Scientist: The target is 6,7-dimethyl-8-ribityllumazine synthase from Bacteroidales: MSTILNTNGTALQVPQLMPQADGRFIIITADWNPKVTYALRDGATDVLEKAGVKPENIVCLSVPGTVELVNAAAVAIDSVKNGMPTAAVIVIGCVIRGDTPHFDYVCQIAAQGTAELNAKGKAPVIFGVLTVDNLQQALDRAGGVLGNKGAEAACAAIYMANFPHLL

The starting design is a 66-residue minibinder: QSDARLRAAIAQFYQMMKDEMESDYRAYRRYAEESGTPEAKEALASYAEYYNRHKRFFEEMIRQYQ

Folding the sequences together gives this model.
Amino acid sequence: MSTILNTNGTALQVPQLMPQADGRFIIITADWNPKVTYALRDGATDVLEKAGVKPENIVCLSVPGTVELVNAAAVAIDSVKNGMPTAAVIVIGCVIRGDTPHFDYVCQIAAQGTAELNAKGKAPVIFGVLTVDNLQQALDRAGGVLGNKGAEAACAAIYMANFPHLL
Amino acid sequence: QSDARLRAAIAQFYQMMKDEMESDYRAYRRYAEESGTPEAKEALASYAEYYNRHKRFFEEMIRQYQ
């Protein structure tokens, strides 16, 4: 695995999962623009593994598009499997402006929906949705010259999973 | 009460998105300055267009939910 860079061009510092924060890390990936979204998912998965999340607690699920991320996250934040609660949810999507007439609405739905879920104070939902004007801007942030936004989202997920135990 | 709290959370989320966009813009500037390649300069110019358009969008959303 090549070194993952943050937006400042330095190596991404991966926080370690505290034992008390153990739980399921659920990555929900939109299948729209899969070259981008799967690269973001893979970057997130790599970070979770480096952070000490057990493989059985890394749950990867797909939805058709960015709009579906909100409903899937709403279900995921309350989920428990085999006694293991949700530690964090990472939603991954890619919305490219080009000729899409509803770009602003799709972005607003995803962002506002995520904010609403986080206001409930349950498991954190980390917003890993790229909103860009063209494919190259997305690729730059999906493992390209500006790093991997999915990897950064996973770092935030670990941080937020740990956060209640730092209080 | 719950409506006011929700509106504040939405405004704060748009502020976070705006801050992230500004960080990305600085990253493209650094990339162009450090590499000096035509590709990096073109990437910066392209992102500046995105930045100028979406700065207004985020500012408007923040104002709407204040």

Where does it sit?

Colleague: Its two helices cover a target surface with a nonpolar patch at A111, A115 and F127, polar and charged residues such as R97, Q112, Q137, D140, R141 and K149, and a loop carrying V145 and L146. All structures and effects here come from a structural model, so they are plausible but untested predictions.

Scientist: What happens with Y14->N in the binder's first helix?

Colleague: It is expected to reduce affinity. Y14 only grazes the target's Q108, A111 and Q112, yet with asparagine the model cannot place the binder reliably. A large ring may shelter this surface in a way a small amide cannot. Y14 stays.

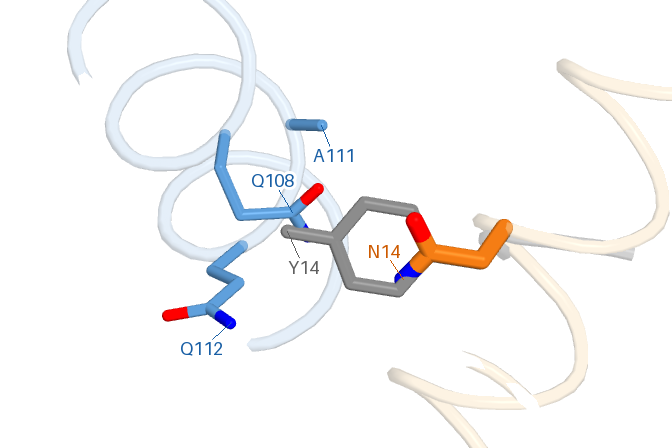
Y14->N by target Q108, A111 and Q112, with the old side chain gray, the new one orange and the target blue. Here and below, any dashes link polar atoms that lie close in one sampled model; the text follows the consensus of the predictions, so the two can differ.

Scientist: And Y28->K, further along that helix?

Colleague: The variant is predicted to bind more weakly. Y28 hydrogen-bonds to the target's D140 and lies against both D140 and L146. Lysine could in principle pair with the aspartate, but no dependable pose emerges, suggesting that charge is no substitute for the phenol.

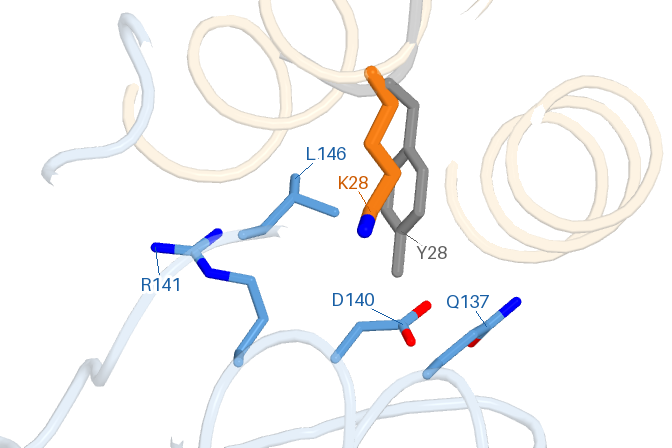
Y28->K overlaid on the earlier pose, with target D140 and L146.

Scientist: What about Y31->R?

Colleague: That is expected to enhance affinity, and it enters the working design. Arginine rests on the target's V145 as tyrosine does, presumably through its hydrocarbon stem, while the binder's M17 loses contact with target A111. These contacts don't explain the gain.

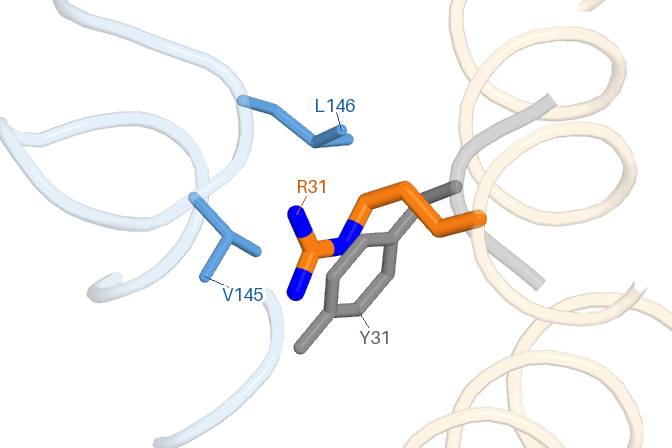
Y31->R beside target V145 and L146.

Scientist: How does E20->D fare?

Colleague: Predicted affinity is essentially unchanged, so E20 stays. Both acids form salt bridges with the target's R141 and K149 and lie near the like-charged E152. The shorter one gives up packing against K149, while binder M17 regains target A111 and binder I10 loses target Q112. Charge seems to matter more than length here.

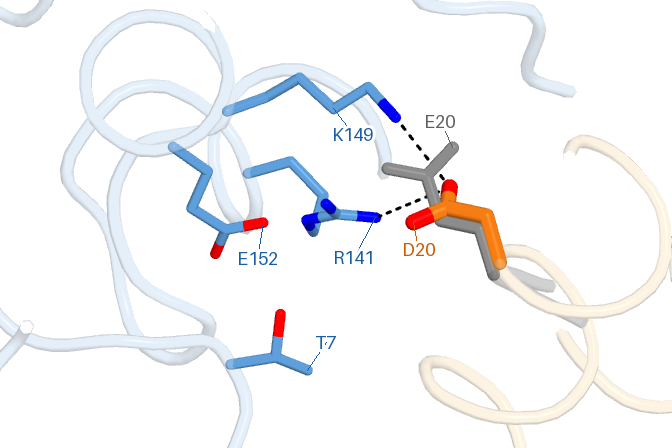
E20->D among target R141, K149 and E152.

Scientist: What does Y28->F do?

Colleague: By the model, the design is far less likely to bind. Phenylalanine keeps the ring but lacks the hydroxyl that bonds to target D140, and the pose becomes uncertain. Together with the lysine result, this suggests the position needs a hydrogen-bond donor held precisely by a rigid ring.

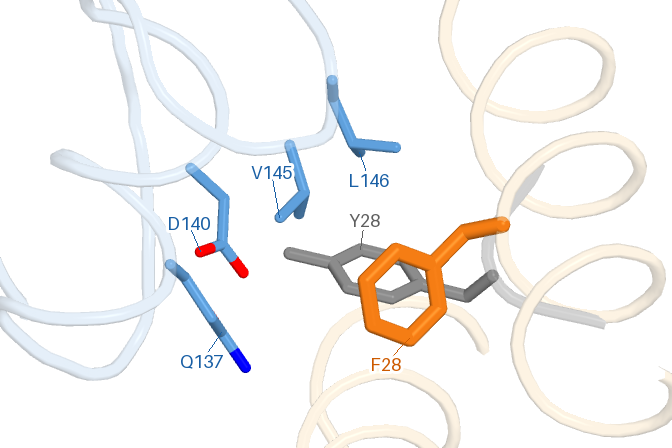
Y28->F overlaid on the earlier pose, near target D140 and L146.

Scientist: Suppose M16->Q, R31->A, K55->S and M61->A come together.

Colleague: They are expected to hurt badly, and are dropped. R31 covers target V145, M61 brushes target Q108, and M16 and K55 have no lasting target contact. The variant has no clear placement. Trimming long side chains may cost packing at the interface or within the binder, but no single change can be blamed.

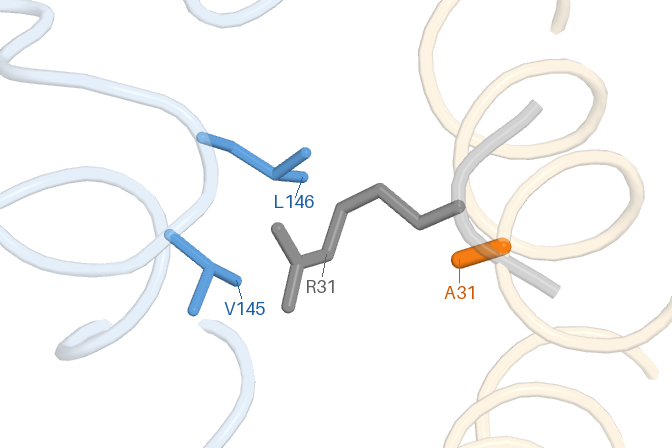
R31->A beside target V145 and L146.

Scientist: And L6->G with R30->T?

Colleague: The pair is predicted to bind much more weakly, with no settled pose. L6 lies against the target's E116, whereas R30 hardly reaches its N8. Glycine removes a side chain and tends to loosen helices, and threonine is also a poor helix former, so either could contribute.

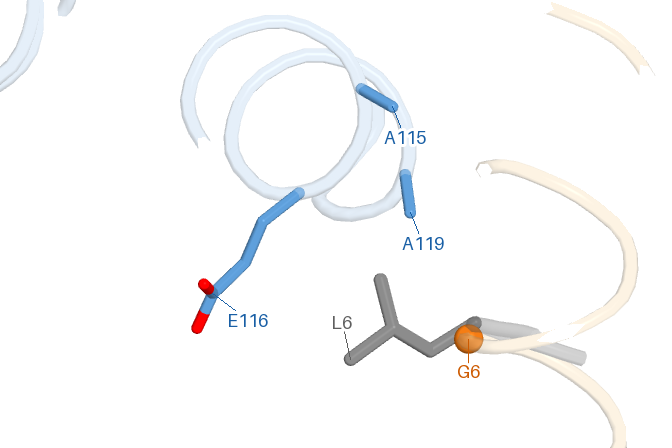
L6->G overlaid on the earlier pose, with target A115, E116 and A119.

Scientist: What comes of H54->S, in the binder's second helix?

Colleague: It is expected to help, and the working design takes it. Histidine hydrogen-bonds to the target's R97 and leans on F103, while serine makes only glancing contact with R97. Perhaps the smaller residue relieves crowding, though the contacts alone don't account for the improvement.

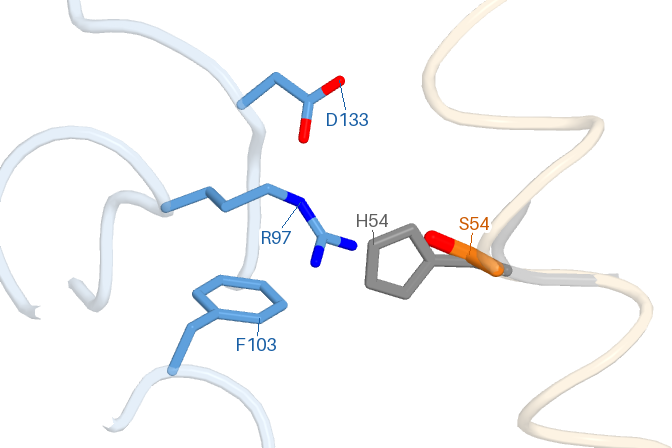
H54->S near target R97, F103 and D133.

Scientist: How about I10->L, back in the first helix?

Colleague: This step is expected to reduce affinity, so I10 remains. Isoleucine sits against target Q112, and leucine touches both Q112 and A115. The added contact brings no predicted benefit; the different branching may simply fit less well.

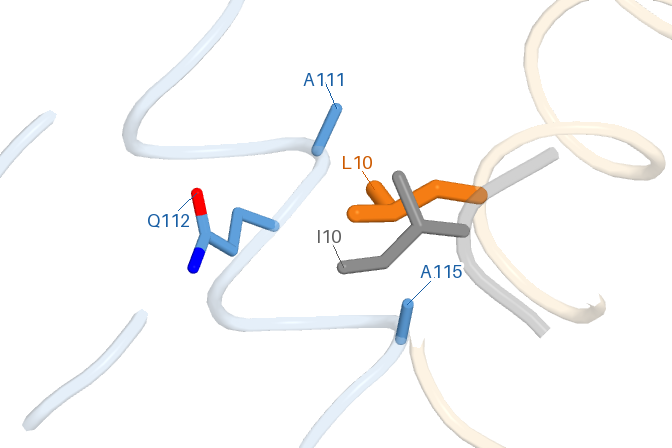
I10->L against target A111, Q112 and A115.

Scientist: What if L6->K is combined with F57->Y?

Colleague: Binding becomes much less likely, by the model, which finds no convincing arrangement. In the working design L6 meets target E116, and F57 lies across target D104 and Q108. Lysine might be expected to suit the glutamate, but both changes add polar groups at packed positions, where shedding water can be costly. Their effects can't be separated.

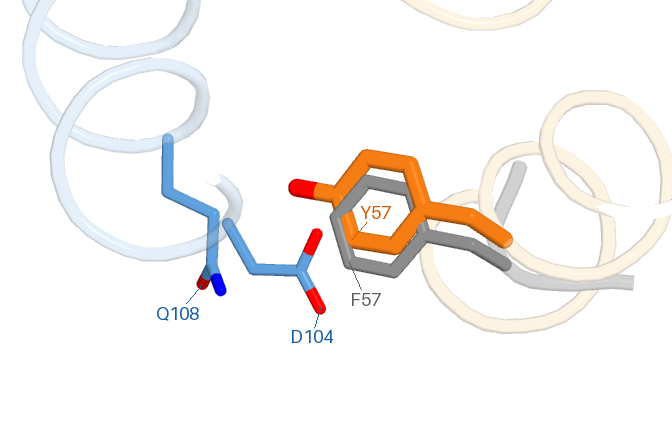
F57->Y overlaid on the earlier pose, with target D104 and Q108.

Scientist: What is the effect of A9->D?

Colleague: It is expected to reduce affinity sharply. A9 just reaches the target's A115, and with aspartate the binder's position is unresolved. A carboxylate facing that small nonpolar residue probably loses water without gaining a partner.

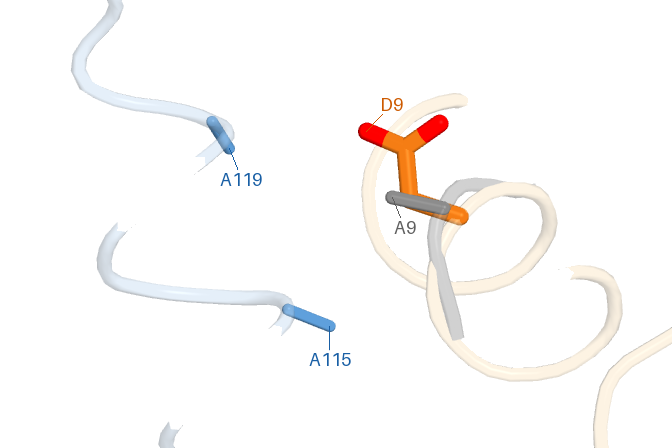
A9->D facing target A115 and A119.

Scientist: And Y47->S, in the second helix?

Colleague: That design is predicted to bind far more weakly. The ring of Y47 lies against the target's Q137, and serine leaves no trustworthy pose. It keeps a hydroxyl but not the reach or broad surface, which may also support the binder's own fold.

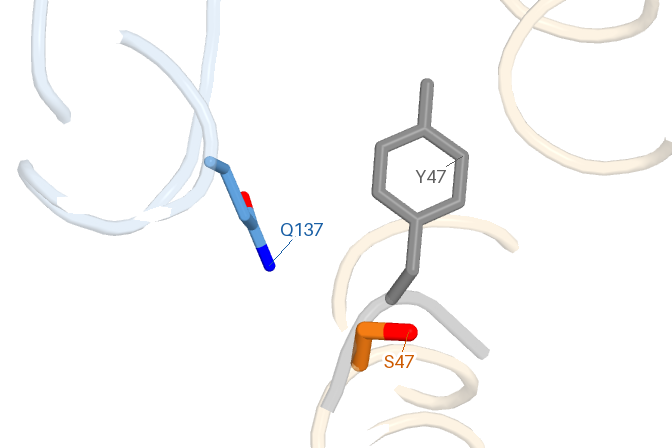
Y47->S overlaid on the earlier pose, beside target Q137.

Scientist: Where does K18->Y with S46->D lead?

Colleague: The combination is expected to hurt considerably, and is set aside. S46 hydrogen-bonds to the target's N134 and Q137, while D46 here has only a backbone hydrogen bond to Q137. Neither residue at binder position 18 holds a steady target contact. The lost bonding could matter, but so could an indirect effect of the tyrosine.

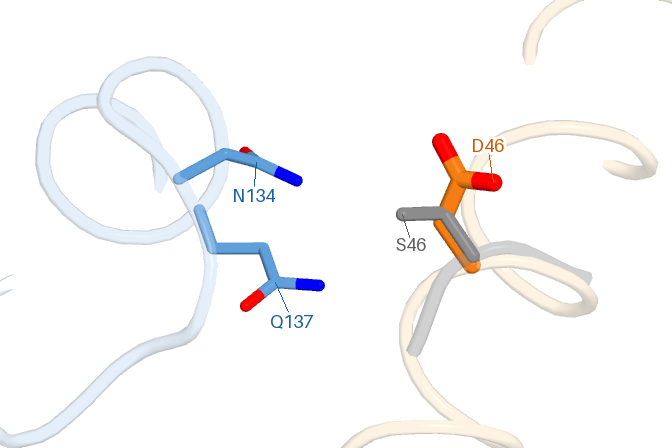
S46->D beside target N134 and Q137.

Scientist: What about F13->I with Y14->W?

Colleague: Together they are predicted to bind more tightly, and both join the working design. I13 keeps phenylalanine's contacts with target A111, T114 and F127 but lets go of A115, which the binder's A9 and I10 now press against. Y14 by this stage lies on target A111 and Q112 and hydrogen-bonds to Q112; W14 does the same and extends to C107 and Q108. A smaller residue beside a larger one may seat the helix more snugly, though the credit belongs to the pair.

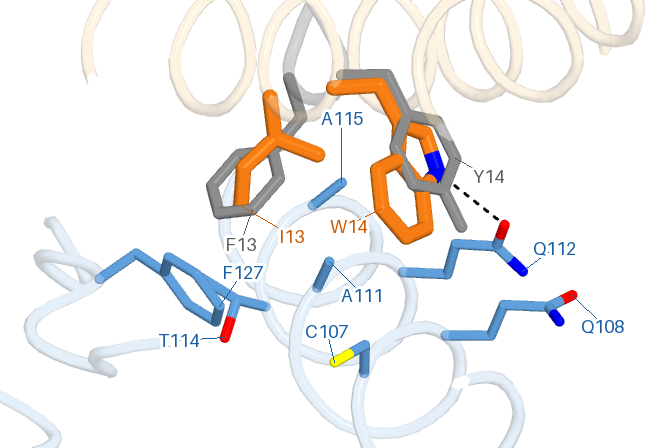
F13->I and Y14->W with target C107, Q108, A111, Q112, T114, A115 and F127.

Scientist: How do R5->V, D24->H, R30->N and R53->Q work out together?

Colleague: They make binding far less likely, by the model, and leave the pose undefined. R5 hydrogen-bonds to the backbone of target A119, and R30 skims target N8. D24 forms a salt bridge with target R141 and touches L146, while R53 pairs with target D133 despite the nearby positive R97. Removing these charge pairs is a plausible cause, though none is tested alone.

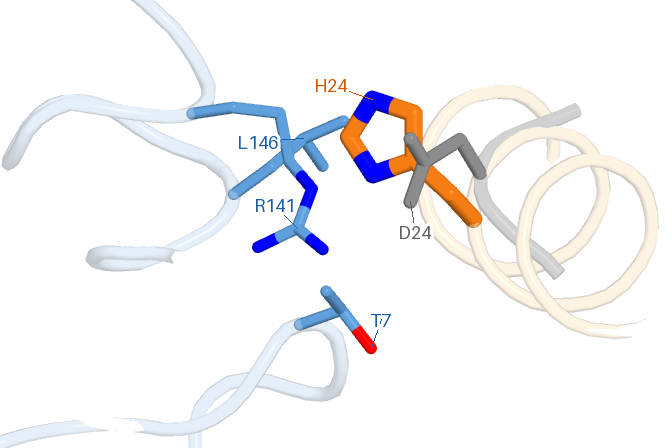
D24->H overlaid on the earlier pose, with target R141 and L146.

Scientist: And D3->S, E20->D, S46->D and R56->G as a set?

Colleague: The set is expected to enhance affinity, and all of it is carried forward. D20 keeps the salt bridge to target K149 and no longer sits close to the negative E152, which may ease repulsion, although this change was neutral by itself earlier. D46 hydrogen-bonds to target N134 and Q137, as serine does, so its earlier poor showing seems to depend on context. Binder positions 3 and 56 have no steady target contact before or after. The source of the gain is uncertain.

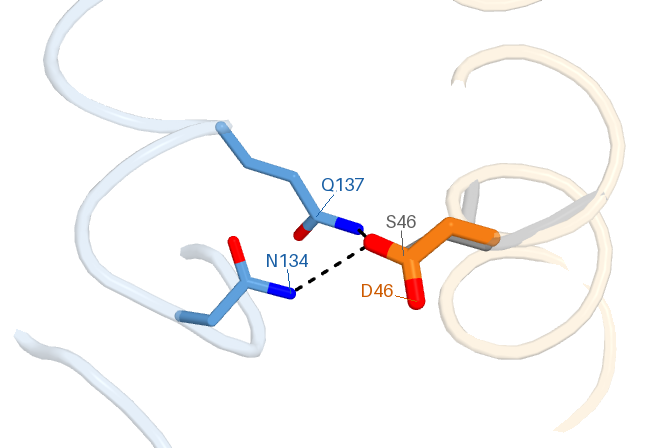
S46->D with target N134 and Q137.

Scientist: What happens with I13->M and R53->F?

Colleague: They are predicted to weaken binding greatly, so the working design stands. I13 fits against target A111, T114 and F127, and R53 pairs with target D133; the variant has no well-defined placement. Methionine is more flexible than isoleucine, and phenylalanine cannot form a salt bridge. Either could be responsible.

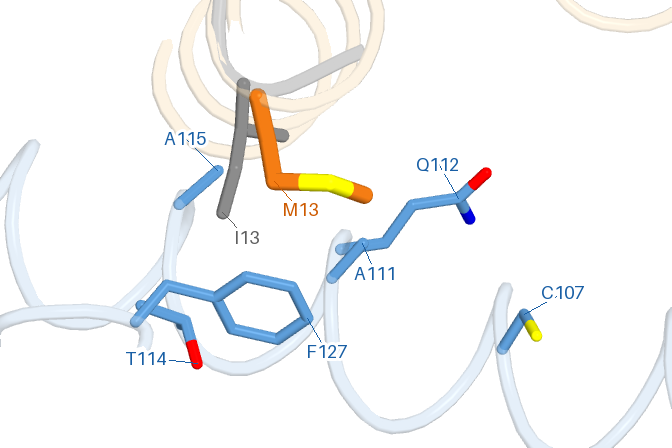
I13->M overlaid on the earlier pose, with target A111, T114 and F127.

Scientist: Which design comes out best overall?

Colleague: The one carrying D3->S, F13->I, Y14->W, E20->D, Y31->R, S46->D, H54->S and R56->G. It is predicted to bind much more tightly than the start, with a confidently modelled interface in which S54 hydrogen-bonds to target R97.

Its sequence is: QSSARLRAAIAQIWQMMKDDMESDYRAYRRRAEESGTPEAKEALADYAEYYNRSKGFFEEMIRQYQ

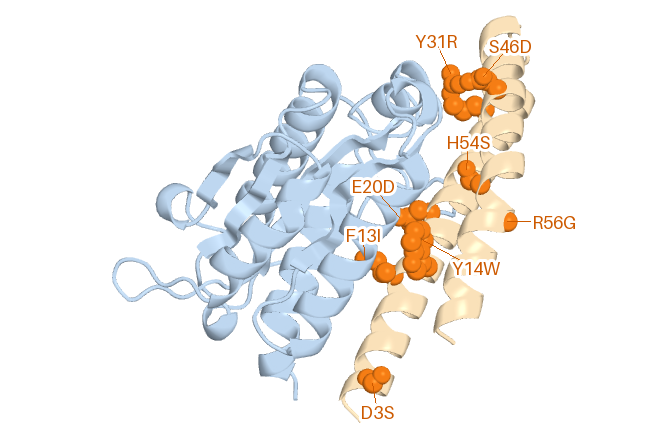
The final complex, with the target pale blue, the binder pale orange and side chains that differ from the start as orange spheres.

Scientist: So what does this target want from a binder?

Colleague: The predictions favor a close nonpolar fit over the target's A111, A115 and F127, supplied by binder A9, I10 and I13, with M16 and M17 alongside and a large aromatic at 14 bonding to target Q112. They also favor binder tyrosines at 28, for target D140 and L146, and at 47, for target Q137. The binder's Y50 bonds to target T131, though no step tests it.

Around that core, the modelled interface pairs binder acids at 20 and 24 with target K149 and R141, and binder R53 with target D133. Position 46 offers hydrogen bonds to target N134 and Q137, arginine suits position 31, and serine is preferred to histidine at 54.

The model argues against an acid at binder position 9, leucine at 10, a small polar residue at 14 or 47, and losing the tyrosine hydroxyl at 28. It also favors keeping L6, D24, R53 and F57, though that evidence comes only from combined changes.